Researcher: The target is a RelE/ParE family toxin from a type II toxin-antitoxin system of Alphaproteobacteria: MRTVVWSDAARRDYLDIIRYISEDDPFAADSVADRLDAAASRLAHMPTGRRGRIVGTYEKIVTGLPYIIAYAIGASPTGGEAVTILHVIMARVTGRLGAGQRSV

The starting design is an 80-residue minibinder: MTKKELKKRLKNMQNAHRLILLSLKIAKKFKIMDIETSGFSEKEKAKRIKAVEDTIAMLADAPRPIFEAGEAELKEAIAQ

Here is the predicted structure of the unmutated complex.
């Protein structure tokens, strides 16, 4: 089993997402926080993401939410392997790019 | 002030209180995660985690009387 580590940037992304949602619905924000935590925890057991935009990184779409977890796998500071969460980013669908990706 | 307006103020106060508690929950999570991934011994980790939990609990309790008083005032006004 891998250790999950959140980079400073990913923690900032996480907090920004939660604060944004909380403006309208703190209960929804709490639910999203739990789902992001669960998705990150699953990567410790089964890193099922696809190759990311930057060489050496991977991306996992968080099912049911418009967010992508970008991560890398490497050595843990305490031994073994770690999943380092690099960013949590909004999954954007640009009209033409979204349609183009369906064709590839 | 109408009951509708008072109920909206009550909801906003409750949402503000919940946001504070959620922010503390997240801060606790990351503070504990930093301790867990540190080079400290397991005994030292447990000591430091306990201190974080105690501090976060104290910070969660600090605003409670203010929110309880404000909620009580609004609930009384709604009942009239």
């Amino acid at each position: 089993m891998r250790t999950v580590v959140w980079s400073d940037a990913a923690r900032r992304d996480y907090l920004d997402i939660i604060r944004y949602i909380s403006e309208d619905d703190p209960f929804a924000a709490d639910s999203v926080a739990d789902r992001l935590d669960a998705a990150a925890s699953r990567l410790a057991h089964m890193p099922t993401g696809r190759r990311g935009r930057i060489v050496g990184t991977y991306e996992k779409i968080v099912t049911g939410l418009p967010y992508i977890i970008a991560y890398a796998i490497g050595a843990s500071p305490t031994g073994g392997e770690a999943v380092t969460i690099l960013h949590v980013i909004m999954a954007r669908v640009t009209g033409r790019l979204g349609a183009g990706q369906r064709s590839v | 002030m109408t009951k509708k307006e008072l109920k909206k103020r009550l909801k906003n106060m409750q949402n503000a209180h919940r946001l504070i508690l959620l922010s503390l929950k997240i801060a606790k999570k990351f503070k504990i995660m930093d301790i867990e991934t540190s080079g400290f011994s397991e005994k030292e980790k447990a000591k430091r985690i306990k201190a974080v939990e105690d501090t976060i609990a104290m910070l969660a309790d600090a605003p409670r009387p203010i929110f309880e008083a404000g909620e009580a005032e609004l609930k009384e006004a709604i009942a009239q």

Where do they meet?

Modeller: The binder's first helix lies along a mostly helical target surface, running from P26 and F27 past I18 and Y14 to R11 and the strand residue W6. The target's acidic D30, D34 and D37 line one side. All structures and binding outcomes here are computed, and none has been tested experimentally.

Researcher: The binder's F30 rests against the target's W6, R11 and Y14. Is F30→Y predicted to strengthen or weaken binding?

Modeller: Predicted to strengthen it, so this becomes the running best. Tyrosine keeps an aromatic ring against R11 and Y14 but leaves W6, while the binder's R18 picks up the target's D30. These small shifts don't clearly explain the gain.

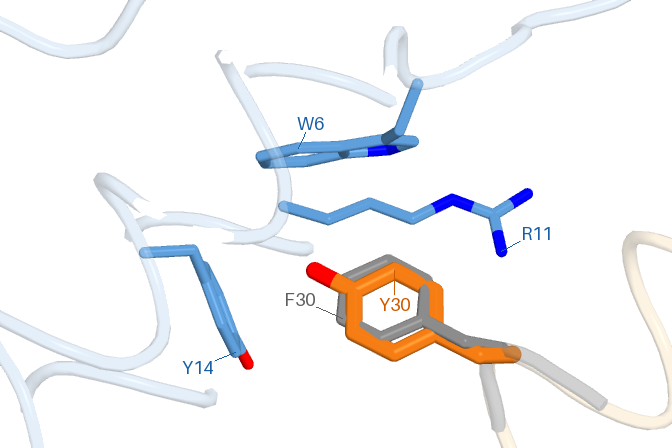
F30→Y beside the target's W6, R11 and Y14, with the old side chain gray, the new one orange and target residues blue. The close-ups each come from a single predicted structure, whose polar contacts are dashed; the text goes by what most predictions agree on, which may be fewer bonds.

Researcher: The binder's N15 sits against the target's P26. With N15→V, does it hold on any differently?

Modeller: Yes, its predicted hold is far weaker. Valine still meets P26, so the contacts don't show why. Its branching near the backbone, or the loss of the polar amide, may suit this helical position poorly.

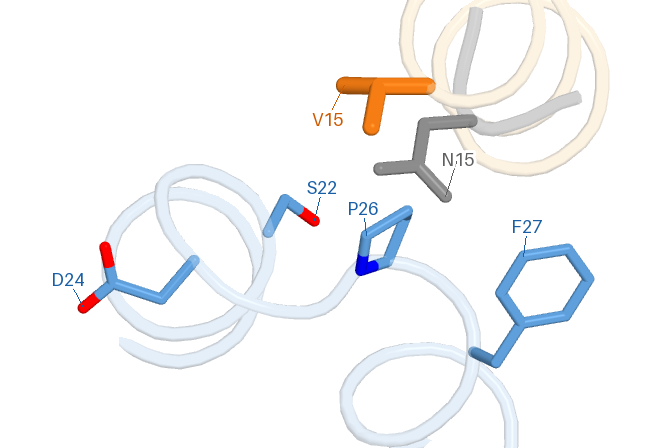
N15→V near the target's S22, D24, P26 and F27.

Researcher: Describe the change in predicted affinity from N15→L + K45→D. Besides N15's contact with the target's P26, K45 in the binder's second helix grazes the target's T78.

Modeller: Predicted affinity falls sharply, and the binder has no reliable placement. Position 15 may again dislike a hydrophobic replacement, but the charge reversal at 45 could also contribute.

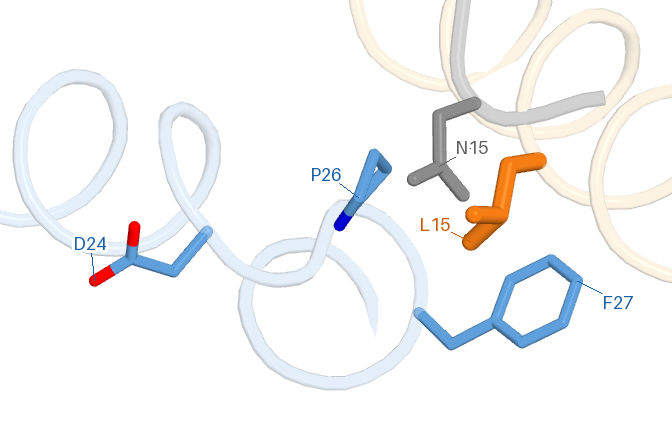
N15→L near the target's D24, P26 and F27.

Researcher: The binder's L22 nestles among the target's I18, A29 and D30, and its loop residue S38 brushes T78. Is L22→A + S38→T likely to make it stickier?

Modeller: No, likely far less sticky, with no trustworthy bound arrangement. Alanine would leave much of leucine's space empty, a plausible cause, though this design can't separate the mutations.

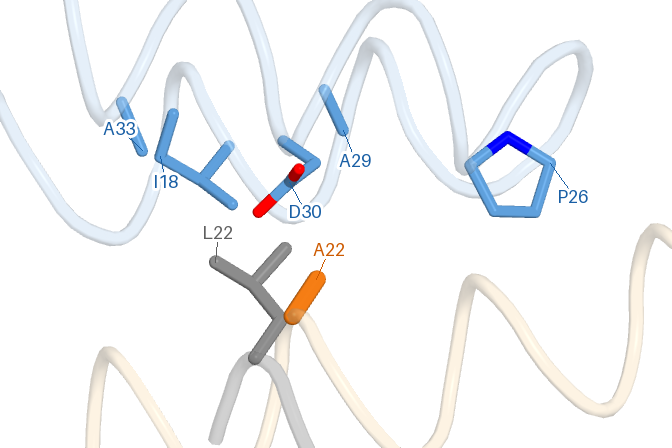
L22→A among the target's I18, P26, A29, D30 and A33.

Researcher: Take L22→H alone, at that same patch. Is this a worse binder than the running best?

Modeller: Yes, it is predicted to bind far worse, and how it would dock is uncertain. A flat, polar ring is probably a poor match for the hydrocarbon side chains of the target's I18 and A29.

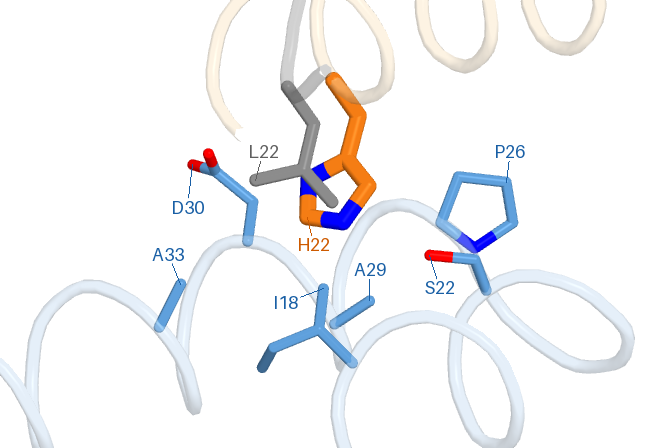
L22→H facing the target's I18, A29, D30 and their neighbors.

Researcher: How would L22→I, again facing the target's I18, A29 and D30, change engagement?

Modeller: It greatly weakens predicted engagement, again without a dependable complex. Isoleucine matches leucine in size and greasiness but branches closer to the backbone, which suggests that this spot selects for shape too.

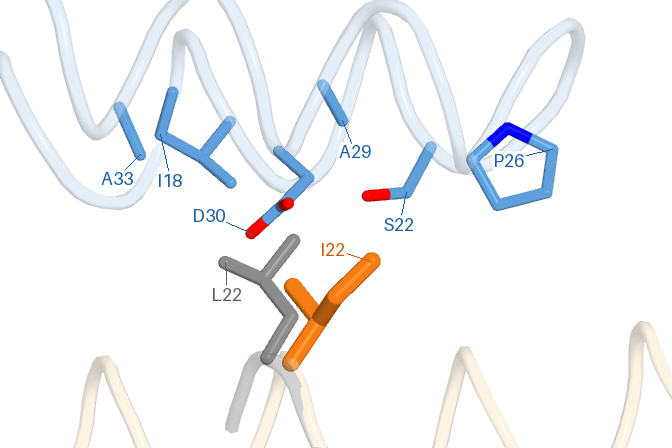
L22→I facing the target's I18, A29, D30 and their neighbors.

Researcher: The binder's R18 lies over the target's P26 and F27 and forms a salt bridge with D30. Is R18→Q predicted to strengthen or weaken binding?

Modeller: Predicted to strengthen it, and Q18 joins Y30 in the running best. Glutamine still covers P26 and F27 and now hydrogen-bonds to D30. Perhaps a shorter, neutral side chain fits beside those nonpolar rings more comfortably while still giving the aspartate a partner.

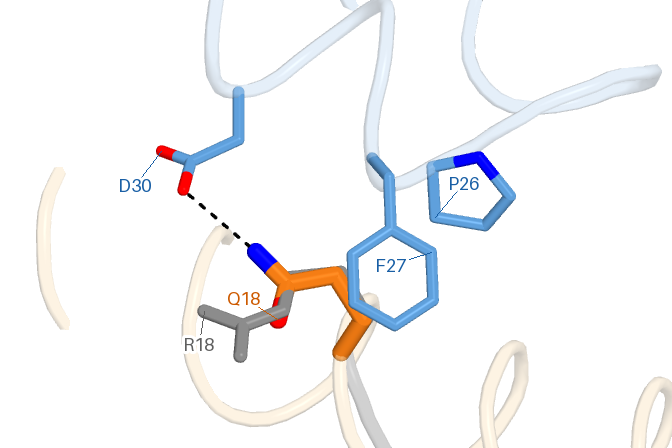
R18→Q beside the target's P26, F27 and D30.

Researcher: The binder's M33 touches V5 and W6 on the target's strand. With M33→E, does it hold on any differently?

Modeller: Not really; the predicted hold is about the same, so methionine stays. Glutamate leans on W6, hydrogen-bonds to its backbone and forms a salt bridge with R11. The cost of taking a charge out of water may cancel those gains.

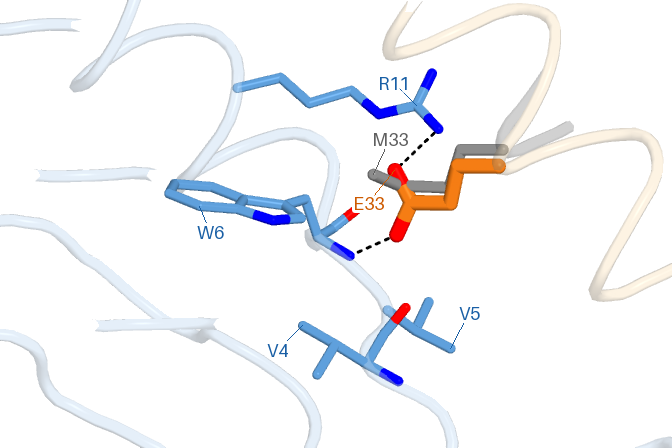
M33→E near the target's V4, V5, W6 and R11.

Researcher: The binder's L19 only skims the target's S22 and P26. Describe the change in predicted affinity from L19→F.

Modeller: Predicted affinity falls. Phenylalanine presses on S22, but the binder's Q14 loses touch with the target's F27. The bulky ring may nudge this end of the helix out of place.

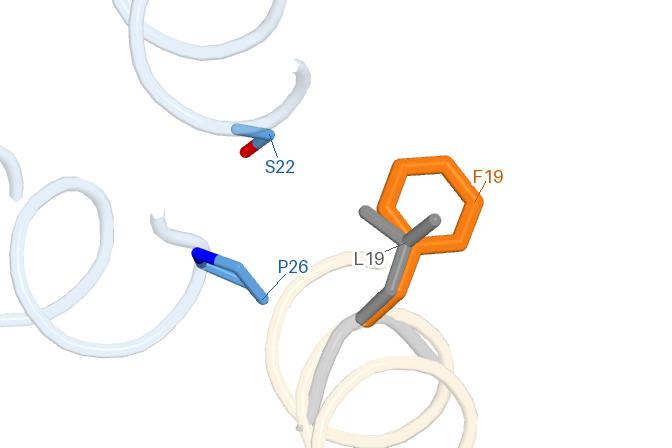
L19→F beside the target's S22 and P26.

Researcher: F40, in a binder loop, has no lasting contact with the target. Is F40→L likely to make the binder stickier?

Modeller: No, likely unchanged, and F40 stays. Leucine doesn't engage the target either, which probably explains the indifference. The binder's K29 loses a contact with the target's W6 at no evident cost.

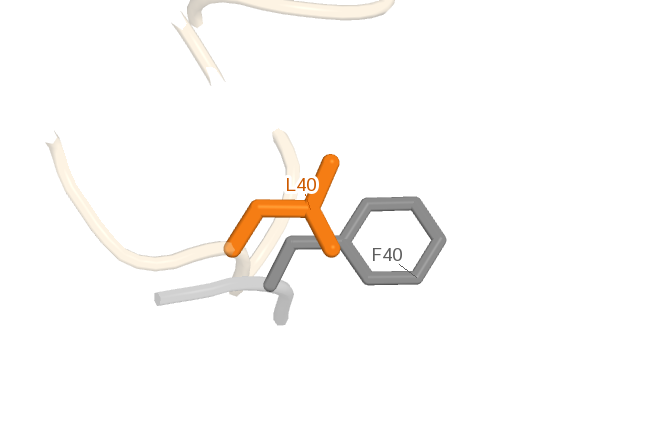
F40→L, with no target residue close enough to be drawn.

Researcher: The binder's K29 touches the target's W6 and forms a salt bridge with D37, while L22 sits on I18, A29 and D30. Is L22→A + K29→P a worse binder than the running best?

Modeller: Yes, it is predicted to bind far worse, and no convincing complex emerges. Either mutation could be responsible. Alanine strips away leucine's packing, while proline removes the charge and tends to kink a helix.

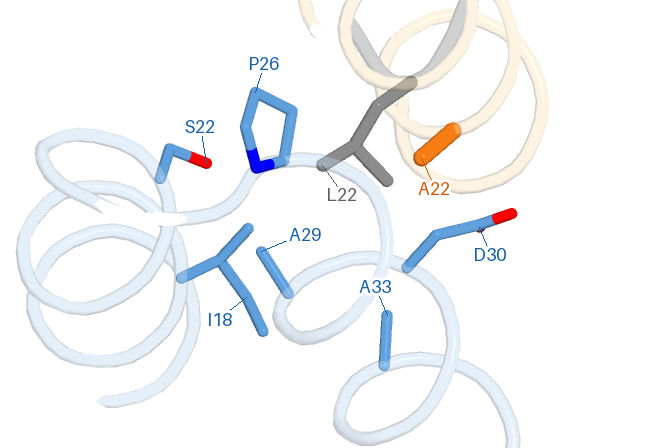
L22→A laid onto the earlier design's pose, near the target's I18, A29 and D30.

Researcher: How would Q18→L + K45→Q change engagement? The binder's Q18 covers the target's P26 and F27 and hydrogen-bonds to D30, and K45 just reaches T78.

Modeller: It greatly weakens predicted engagement. Leucine still covers P26 and F27 but cannot bond to D30, and Q45 makes no regular contact. The binder's Y30 gains the target's L15, while its Q14 and K29 lose F27 and W6, respectively. Losing the polar partner for D30 is a plausible cause, though the mutation at 45 clouds that reading.

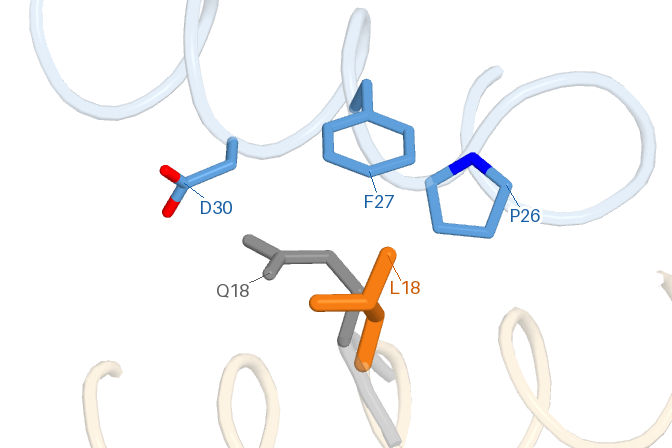
Q18→L beside the target's P26, F27 and D30.

Researcher: The binder's N15 meets the target's P26, and its Y30 now rests on W6, R11 and Y14. Is N15→K + Y30→G predicted to strengthen or weaken binding?

Modeller: Predicted to weaken it greatly. Lysine keeps P26, but glycine loses all the ring's contacts. The binder's I26 also parts from the target's Y14, although M33 gains R11. Removing the ring and adding a flexible glycine to the helix probably hurts, but the lysine may share the blame.

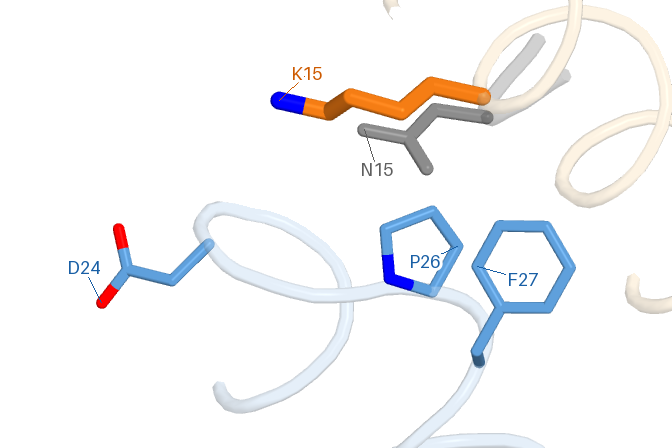
N15→K near the target's D24, P26 and F27.

Researcher: The binder's I26 fits against the target's Y14 and I18. With I26→F, does it hold on any differently?

Modeller: Yes, its predicted hold is far weaker. Phenylalanine adds the target's L15 and A33, and the binder's Y30 gains L15 and a hydrogen bond to R11's backbone. However, the binder's L22 loses A29, and its K29 no longer packs against W6 or D37. The larger ring seems to win contacts by unseating its neighbors.

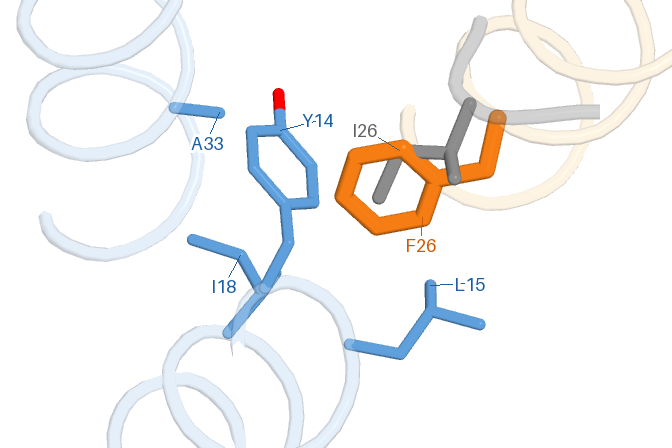
I26→F among the target's Y14, L15, I18 and A33.

Researcher: Describe the change in predicted affinity from A27→K + Y30→F. The binder's A27 has no consistent target contact, and Y30 lies on the target's W6, R11 and Y14.

Modeller: Predicted affinity rises, and both mutations enter the running best alongside Q18. Phenylalanine touches the same residues as tyrosine, and K27 stays clear of the interface, so contacts don't explain it. Lysine might help through long-range attraction to the acidic site, but neither mutation can be credited alone. Tyrosine's earlier advantage may have depended on the surrounding sequence.

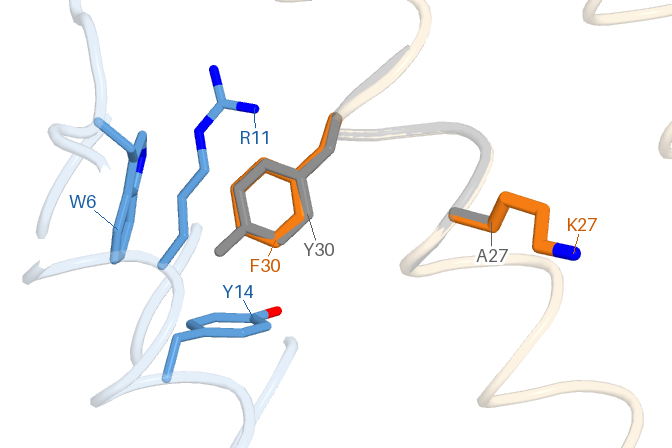
A27→K + Y30→F, shown with the target's W6, R11 and Y14.

Researcher: The binder's M33 touches the target's W6, while E73 in its second helix stays off the target. Is M33→E + E73→A likely to make it stickier?

Modeller: No, likely unchanged, so neither is kept. E33 lies against V5 and W6 and again makes the W6 backbone hydrogen bond and the R11 salt bridge, while A73 remains uninvolved. As before, the added polar bonds bring no net predicted gain.

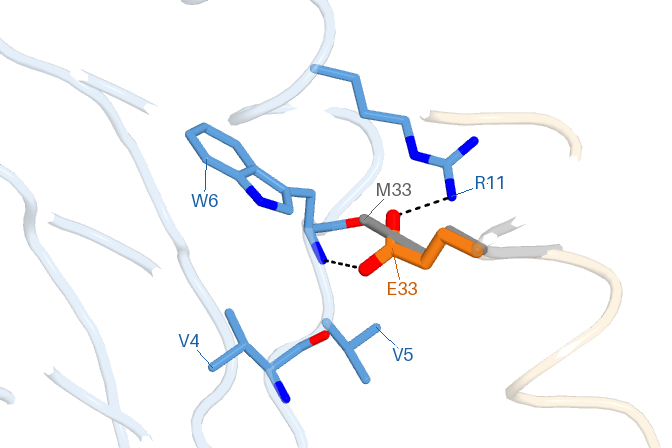
M33→E near the target's V4, V5, W6 and R11.

Researcher: The binder's L19 now rests on the target's P26, and L22 on I18, A29 and D30. Is L19→S + L22→M a worse binder than the running best?

Modeller: Yes, it is predicted to bind far worse, and the binder shifts position. Methionine keeps leucine's partners and adds P26, while serine only skims the target's R19 and S22. New hydrogen bonds join the binder's N15 to the target's E23 backbone and the binder's S23 to R19. But the binder's Q18 loses F27 and its bond to D30, and K25 loses its salt bridge with the target's D34. The leucines may together keep the helix in register, though their roles aren't separated here.

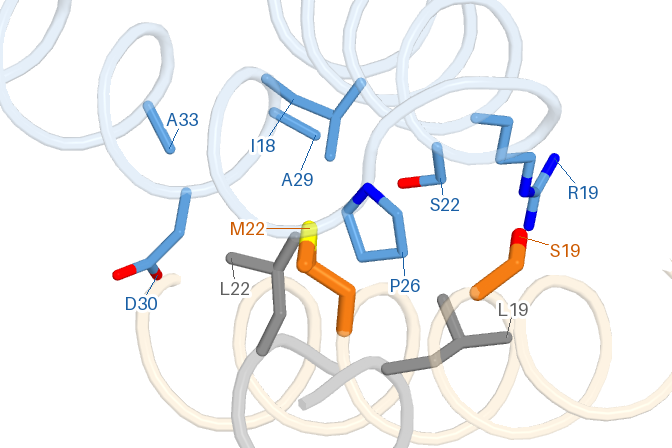
L19→S + L22→M near the target's I18, R19, S22, P26, A29 and D30.

Researcher: Which design is best overall?

Modeller: The one carrying R18→Q + A27→K, with position 30 back at phenylalanine. It has a confidently modelled interface and is predicted to bind far better than the starting design: MTKKELKKRLKNMQNAHQLILLSLKIKKKFKIMDIETSGFSEKEKAKRIKAVEDTIAMLADAPRPIFEAGEAELKEAIAQ

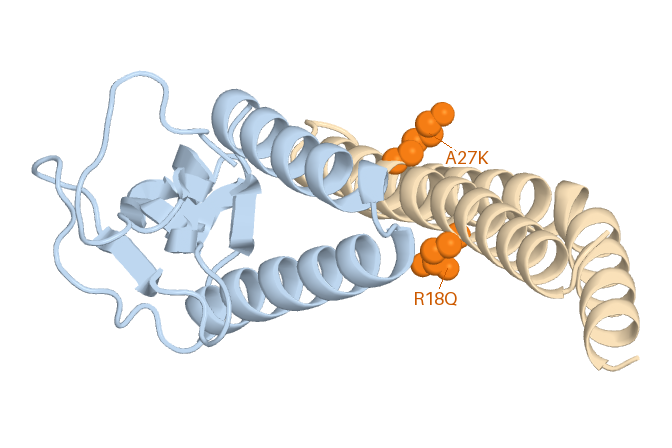
The whole final complex, with the target pale blue, the binder pale orange and side chains that differ from the start as orange spheres.

Researcher: What does this target want from a binder?

Modeller: The predictions favor a helix with a closely fitted hydrophobic face: leucine at 22 against the target's I18 and A29, isoleucine at 26 against Y14 and I18, and an aromatic ring at 30 against W6, R11 and Y14. Near the target's P26, they favor asparagine at 15, leucine at 19 and glutamine at 18, which also hydrogen-bonds to D30.

Salt bridges flank that face, from the binder's K25 to the target's D30 and D34, K29 to D37, and the binder's D34 to R11, though none is tested alone. Position 33 accepts methionine or glutamate, and 40 tolerates leucine. Lysine at 27 is supported only together with F30.

The predictions argue against reshaping L22, replacing N15, or putting bulky rings at 19 or 26. Proline, glycine and a purely hydrophobic residue at 18 also look risky in this helix, though each appears only with another mutation. New contacts seem of little value when they displace the ones already in place.